Engineer: The target is a Flavobacterium two-component transcriptional regulator of the LytTR family, possibly one domain of it: MISKKLNILIIEDEYITQKSIEKNLIVLGHNVKGRAMDYDKAISILNEENIDFAIIDINIKGQKKGTDIGTYITNHKKIPFVYLTSYSDTKTIRSAIETEPYGYLVKPFQQHDLLTAIEIALINFNKEIGKSELPQIQIKIGDKSIKLNLDAILFVESDKNYVNIHTNKEIYKYRNTLHEFQENLPSNFVQTHKSFIVNFNCITSVSKNLIEINEFKIPISKSFKENIDIYLTNTKK

The starting design is a 75-residue minibinder: SMTPEELFFNLDDALLNLAIMLDIGKEDLSPKNMRTVERIQRELKRKIRRLVRELARRGQAEGQRRWDAFKRRFM

This is the structural model for those sequences.
Amino acid sequence: MISKKLNILIIEDEYITQKSIEKNLIVLGHNVKGRAMDYDKAISILNEENIDFAIIDINIKGQKKGTDIGTYITNHKKIPFVYLTSYSDTKTIRSAIETEPYGYLVKPFQQHDLLTAIEIALINFNKEIGKSELPQIQIKIGDKSIKLNLDAILFVESDKNYVNIHTNKEIYKYRNTLHEFQENLPSNFVQTHKSFIVNFNCITSVSKNLIEINEFKIPISKSFKENIDIYLTNTKK
Amino acid sequence: SMTPEELFFNLDDALLNLAIMLDIGKEDLSPKNMRTVERIQRELKRKIRRLVRELARRGQAEGQRRWDAFKRRFM
Repeated sequence: MISKKLNILIIEDEYITQKSIEKNLIVLGHNVKGRAMDYDKAISILNEENIDFAIIDINIKGQKKGTDIGTYITNHKKIPFVYLTSYSDTKTIRSAIETEPYGYLVKPFQQHDLLTAIEIALINFNKEIGKSELPQIQIKIGDKSIKLNLDAILFVESDKNYVNIHTNKEIYKYRNTLHEFQENLPSNFVQTHKSFIVNFNCITSVSKNLIEINEFKIPISKSFKENIDIYLTNTKK
Repeated sequence: SMTPEELFFNLDDALLNLAIMLDIGKEDLSPKNMRTVERIQRELKRKIRRLVRELARRGQAEGQRRWDAFKRRFM
């Protein structure tokens, strides 16, 4: 049972299919705020209208696919979405999974399947929003005040009188020492080298002298190996 | 393999979708879109008749009553 009325965008290039989805959503108690048959129209609506949820057919006409719209939402809009798919193309399903949608709906579907897919997507999305409310750090760079989610910081590197704060989006250059900056960080940020602090929630591997975060290779010096051992000893699963 | 409850669930869903397709068919549609609506209507009617027959085979005459009431209201 859906308790909240959503402003939904439908992306589907077959007119009758799009109208059918629209009428089913209205029966379920939702607003259909937009309808698009291609990428450009979908992006326009996402930027111009208050959209709470998207239903995206993977196979739409044009150079861009439904999965490109999913990627855009993930990167820029942060709303829940589900893909419409068919059983006929396993490559399409694999590429759709990589965009991390909040659900899938296989055509042909019943109204109950549509209701269930929306409810599951909302549950999964709300779990992720809860995680994004985790602590932030505020830093001042010039005249600007910038808020960073602590979970977005991968590692911190000293550079003379500055620290380079490496995040998943960009690098912030902040006037501070590593020691001073670390005082504002929780215990999962461990100094591994005189020049590096590493977010241990982000590491992909640890070896004798090296920590890897994706493609980045961060050294471990002898004098700092104990910090890693202490962290691992104090962390229980 | 379906239970009577599942058969009624599927019947009610098919009836809802047929009502939706009948309503869409009232629009001023292109010839291509009208052919698509008419095809879907035929497929839904076949599915409904199949579900009604199976419910009747299981002693569930309510299936036919729902179909007859639907036809009176929407067709």

How does it sit on the target?

Analyst: The prediction finds no placement for it that can be trusted. All the structures here are computed, and every verdict on binding comes from a predicted interface rather than a measurement.

Engineer: With the start as the running best, describe how the M21Q+M34R variant binds in comparison.

Analyst: It is predicted to bind more tightly. The binder now has a defined pose, with Q21 in its first helix hydrogen bonding to target S20, something a glutamine amide does far more readily than methionine. R34, in the second helix, has no lasting contact with the target. The hydrogen bond is a plausible reason for the gain, but this step cannot separate the two replacements. Both enter the running best.

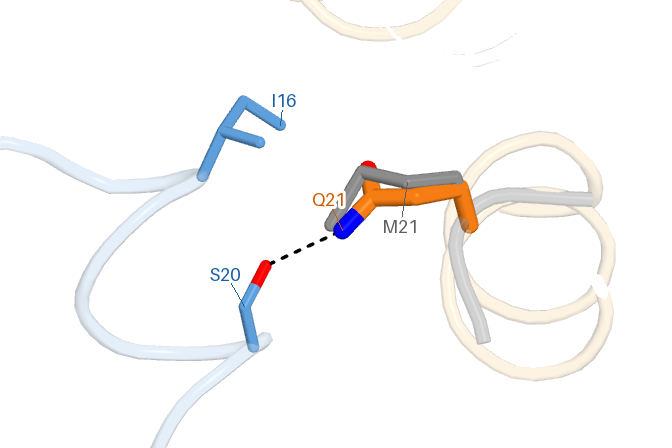
M21Q with target I16 and S20, showing the old side chain in gray, the new one in orange and target residues in blue. Only one of the repeated predictions is pictured each time, with dashes for its possible hydrogen bonds; the description keeps to bonds found in a majority of the models.

Engineer: Say E27R goes into the binder. Gain, loss, or no real change?

Analyst: A large predicted loss. Binder E27, in the loop between those helices, hydrogen bonds to target Y15 and forms a salt bridge with target K19. With arginine, the binder has no reliable pose. The likely cause is that a positive charge now faces the lysine where a negative one paired with it.

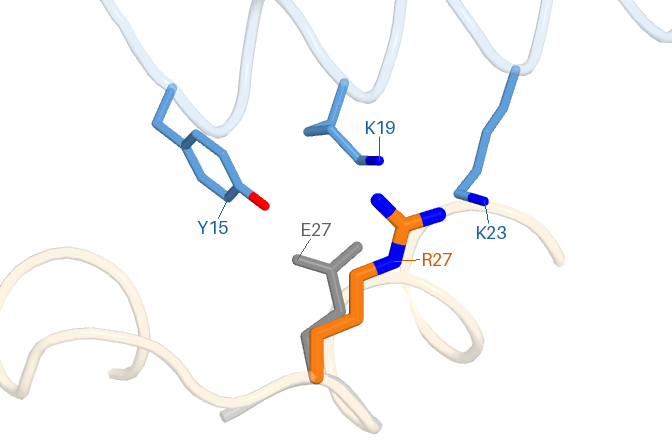
E27R laid onto the earlier design's pose, with target Y15, K19 and K23.

Engineer: Does F9D+I40V favour binding or disfavour it?

Analyst: It disfavours it, in the prediction. Binder F9, in the first helix, rests against target H112, while I40, in the second, just grazes target I16. Neither D9 nor V40 holds a contact. Losing the aromatic ring looks like the greater cost, though the two effects are mixed.

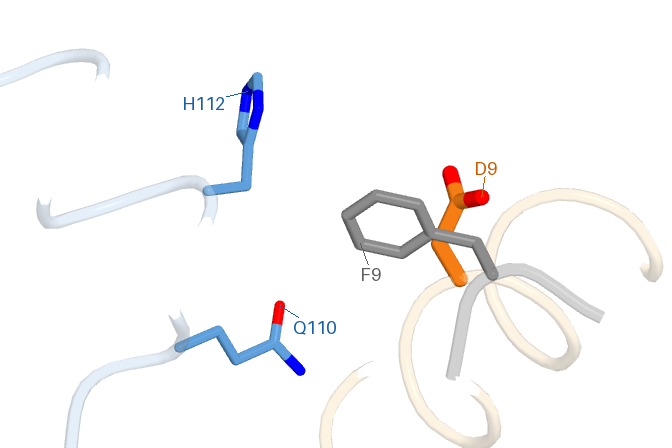
F9D with target Q110 and H112.

Engineer: What does E27L do to recognition of the target?

Analyst: Predicted recognition suffers badly, and the binder can no longer be placed with confidence. Leucine can neither hydrogen bond to target Y15 nor pair with target K19. Since it is uncharged, repulsion cannot be the whole story at this loop position: losing the carboxylate seems to be enough.

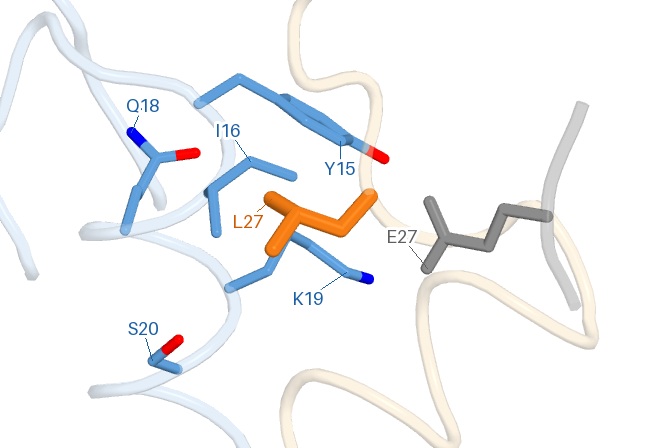
E27L laid onto the earlier design's pose, with target Y15, I16, Q18, K19 and S20.

Engineer: Would the binder bind better or worse after F9H+L16F?

Analyst: Worse, as modelled. Both sit in the first helix. H9 only brushes target H112, where phenylalanine packed, while F16 lies against target V27 and Q111 as leucine did. Binder N10 also loses its hydrogen bond to target Q110, so the pair may shift this stretch of helix.

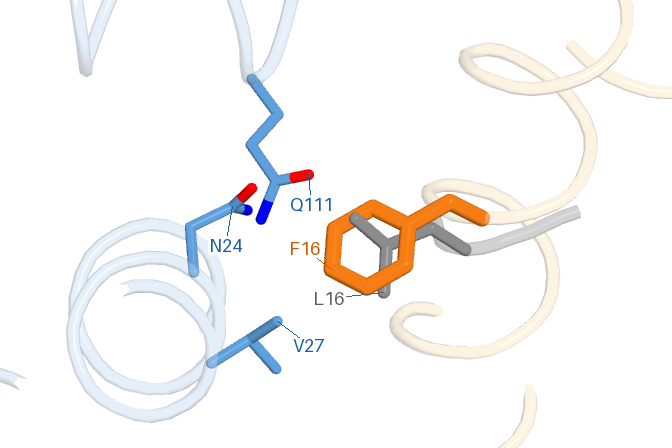
L16F with target N24, V27 and Q111.

Engineer: How does the L16M+E27R variant bind compared with the running best?

Analyst: It is predicted to bind far more weakly. Binder L16 was packed against target V27 and Q111, and E27 held target Y15 and K19, but the variant has no dependable pose. E27R has that effect alone, so all we learn about methionine is that it does not rescue it.

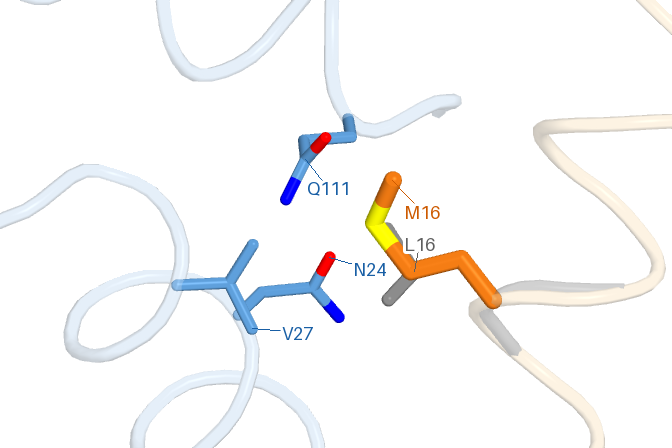
L16M laid onto the earlier design's pose, with target N24, V27 and Q111.

Engineer: Suppose the next step is S1H+G25A. Gain, loss, or no real change?

Analyst: A predicted gain. Neither position 1, at the binder's N-terminus, nor position 25, late in the first helix, keeps in touch with the target before or after, so the contacts do not explain it. Alanine generally stabilises a helix better than glycine, but that is only a possibility here. Both replacements join the running best.

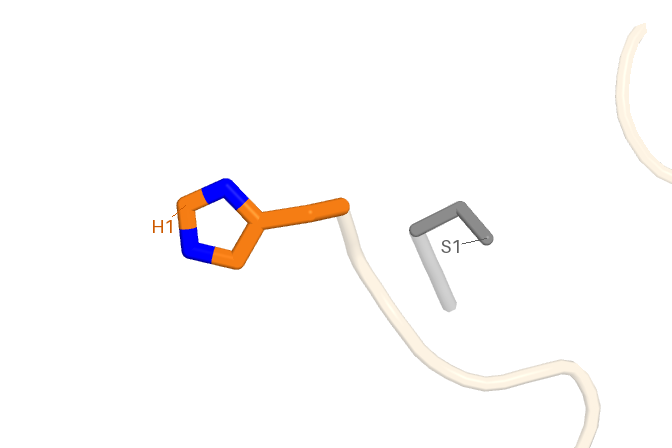
S1H, with no target residue near enough to be drawn.

Engineer: Is I24T+E27V favourable or unfavourable for binding?

Analyst: Strongly unfavourable, by the prediction. Binder I24, in the first helix, lies against target K19 and K23, presumably along their hydrocarbon stems. Threonine offers less nonpolar surface, and valine at 27 cannot make glutamate's bonds to target Y15 and K19. No convincing pose remains, and the threonine's share in that is unknown.

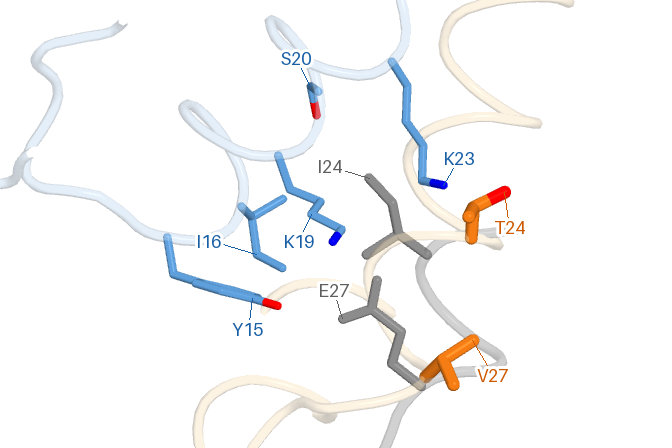
I24T+E27V laid onto the earlier design's pose, with target Y15, I16, K19, S20 and K23.

Engineer: How does Q21S+E27W affect recognition?

Analyst: Modelled recognition suffers greatly, and the placement becomes uncertain. Serine may be too short to reach target S20 as binder Q21 does, and tryptophan brings bulk but no charge to pair with target K19. Losing E27 could account for the result by itself.

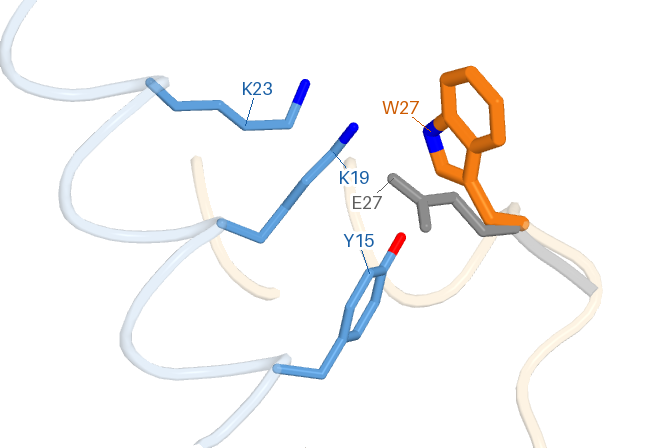
E27W laid onto the earlier design's pose, with target Y15, K19 and K23.

Engineer: Better or worse after N17Q?

Analyst: Better, in the prediction. Binder N17, in the first helix, only just reaches target N24, whereas Q17 hydrogen bonds to it. Glutamine carries the same amide on a chain one carbon longer, which probably supplies the missing reach. N17Q becomes part of the running best.

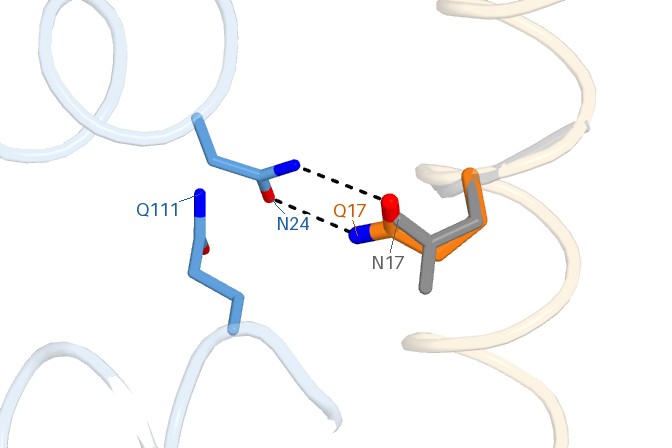
N17Q with target N24 and Q111.

Engineer: Describe how E27A+T36M binds relative to that design.

Analyst: It is expected to bind much more weakly. In the second helix, M36 keeps threonine's packing against target I16 and adds target E14. But A27 gives up the bonds to target Y15 and K19, and binder L29, in the same loop, comes away from target I16. The added packing apparently cannot make up for a loosened loop.

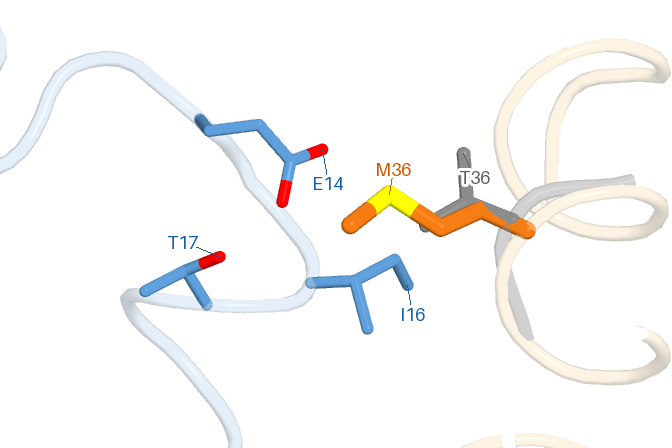
T36M with target E14, I16 and T17.

Engineer: Say the binder takes Q21I+N33T. Gain, loss, or no real change?

Analyst: A large computed loss. In the running best, Q21 hydrogen bonds to target S20, and N33, in the second helix, nestles against target Y15 and I16. The variant sits differently, with I21 against target I93 and I97, and T33 skimming I97. Trading an amide for a hydrophobic side chain may favour that other patch, but either replacement could have unsettled the original pose.

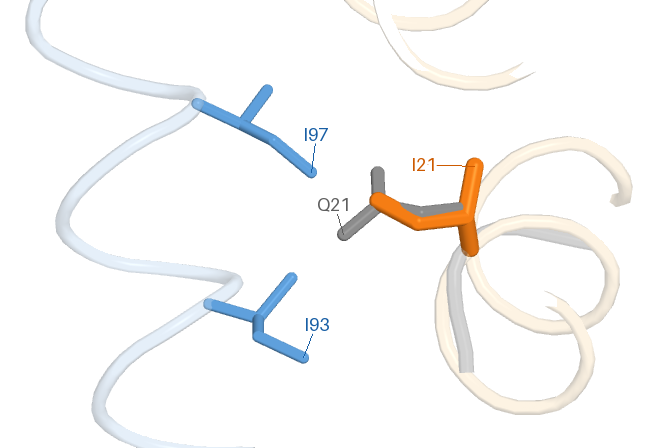
Q21I with target I93 and I97, the old binder laid onto the new pose.

Engineer: Does L16E favour binding or disfavour it?

Analyst: It is predicted to disfavour it. Binder L16 packs against target Q111 in the running best, while glutamate makes only glancing contact with target V27 and Q111. A carboxylate is costly to shield from water, so it probably suits this partly nonpolar spot less well.

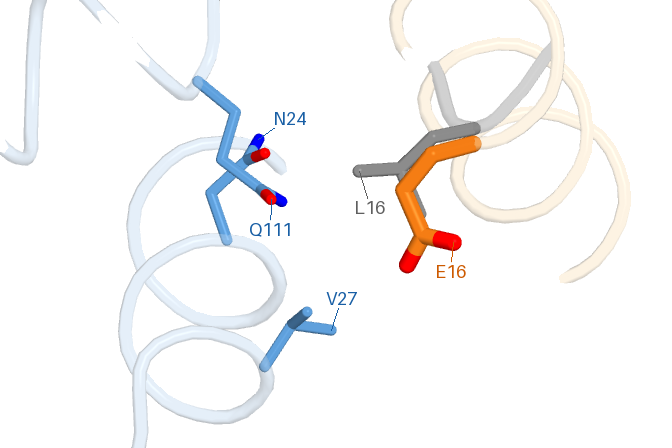
L16E with target N24, V27 and Q111.

Engineer: What is the effect of F9M+V37Y on recognition?

Analyst: Predicted recognition suffers. Binder F9 sits against target H112, and V37, in the second helix, against target I16. Both contacts become faint. Methionine lacks the flat ring, and tyrosine may be too large for valine's place, but the blame cannot be divided.

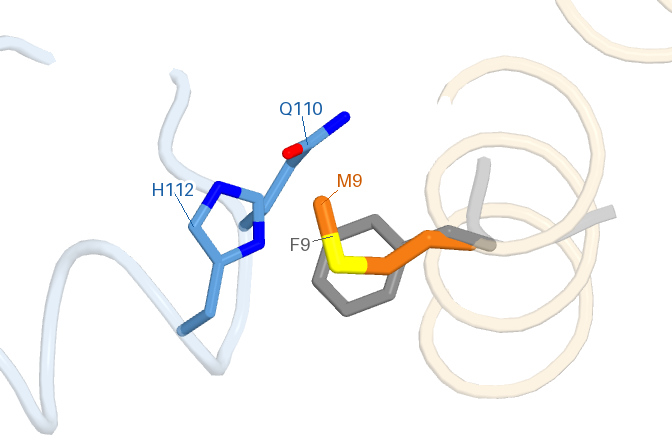
F9M with target Q110 and H112.

Engineer: Would binding be better or worse after N33V?

Analyst: Far worse, as modelled. Binder N33 fits against target Y15 and I16, and this replacement alone leaves no credible pose. Valine branches close to the backbone and lacks the amide, so it may fit poorly or disturb the helix. The threonine seen here earlier shares both traits.

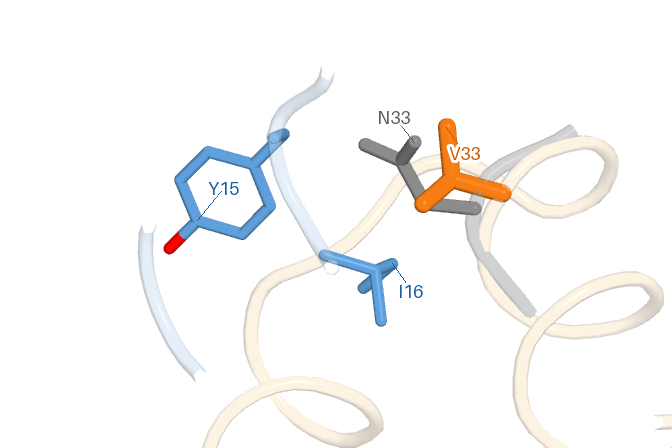
N33V laid onto the earlier design's pose, with target Y15 and I16.

Engineer: Describe how N10F+I24V binds compared with the running best.

Analyst: It is predicted to bind far more weakly. In the first helix, F10 leans on target Q110 but cannot make asparagine's hydrogen bond to it. The shorter V24 still meets target K23 but loses K19. Either loss, or both, may be responsible.

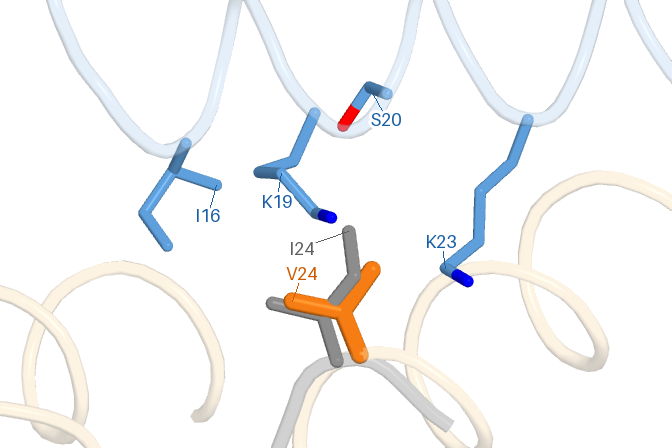
I24V with target I16, K19, S20 and K23.

Engineer: Which design is best overall?

Analyst: The one carrying S1H+N17Q+M21Q+G25A+M34R. It is predicted to bind far better than the start, with a confidently modelled interface.

Its sequence is: HMTPEELFFNLDDALLQLAIQLDIAKEDLSPKNRRTVERIQRELKRKIRRLVRELARRGQAEGQRRWDAFKRRFM

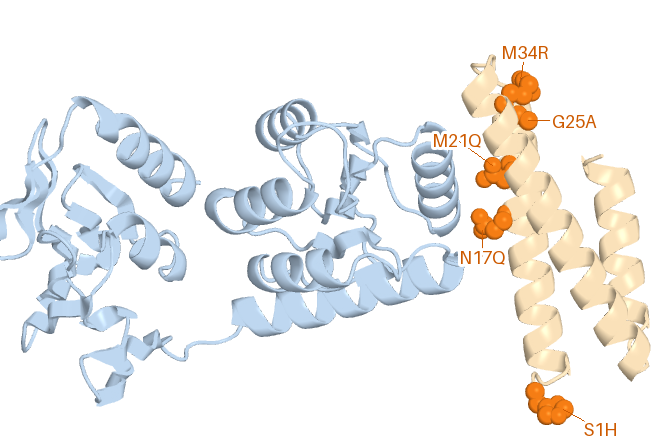
The whole final complex, with the target in pale blue, the binder in pale orange and side chains that differ from the start as orange spheres.

Engineer: What does this target want from a binder?

Analyst: Most clearly, the predictions favour glutamate at binder position 27, facing target Y15 and K19. Every variant without it fares far worse. Along the first helix they favour amides of suitable reach: N10 for target Q110, Q17 for target N24 and Q21 for target S20. Binder D13 also hydrogen bonds to the backbone of target Q111, and D23 forms a salt bridge with target K23, though no step tests either.

For packing, they favour the ring of binder F9 on target H112, leucine at 16 on target Q111, and isoleucine at 24 across target K19 and K23, with the untested I20 against target K23 and N24. Binder L29, N33, T36 and V37 gather around target I16, and asparagine at 33 does much better than valine.

They argue against removing or reversing the charge at 27, putting an acid at 16, or exchanging the interface amides for hydrophobic side chains. Losing F9, shrinking I24 and enlarging V37 also look unfavourable, although that evidence comes only from paired replacements.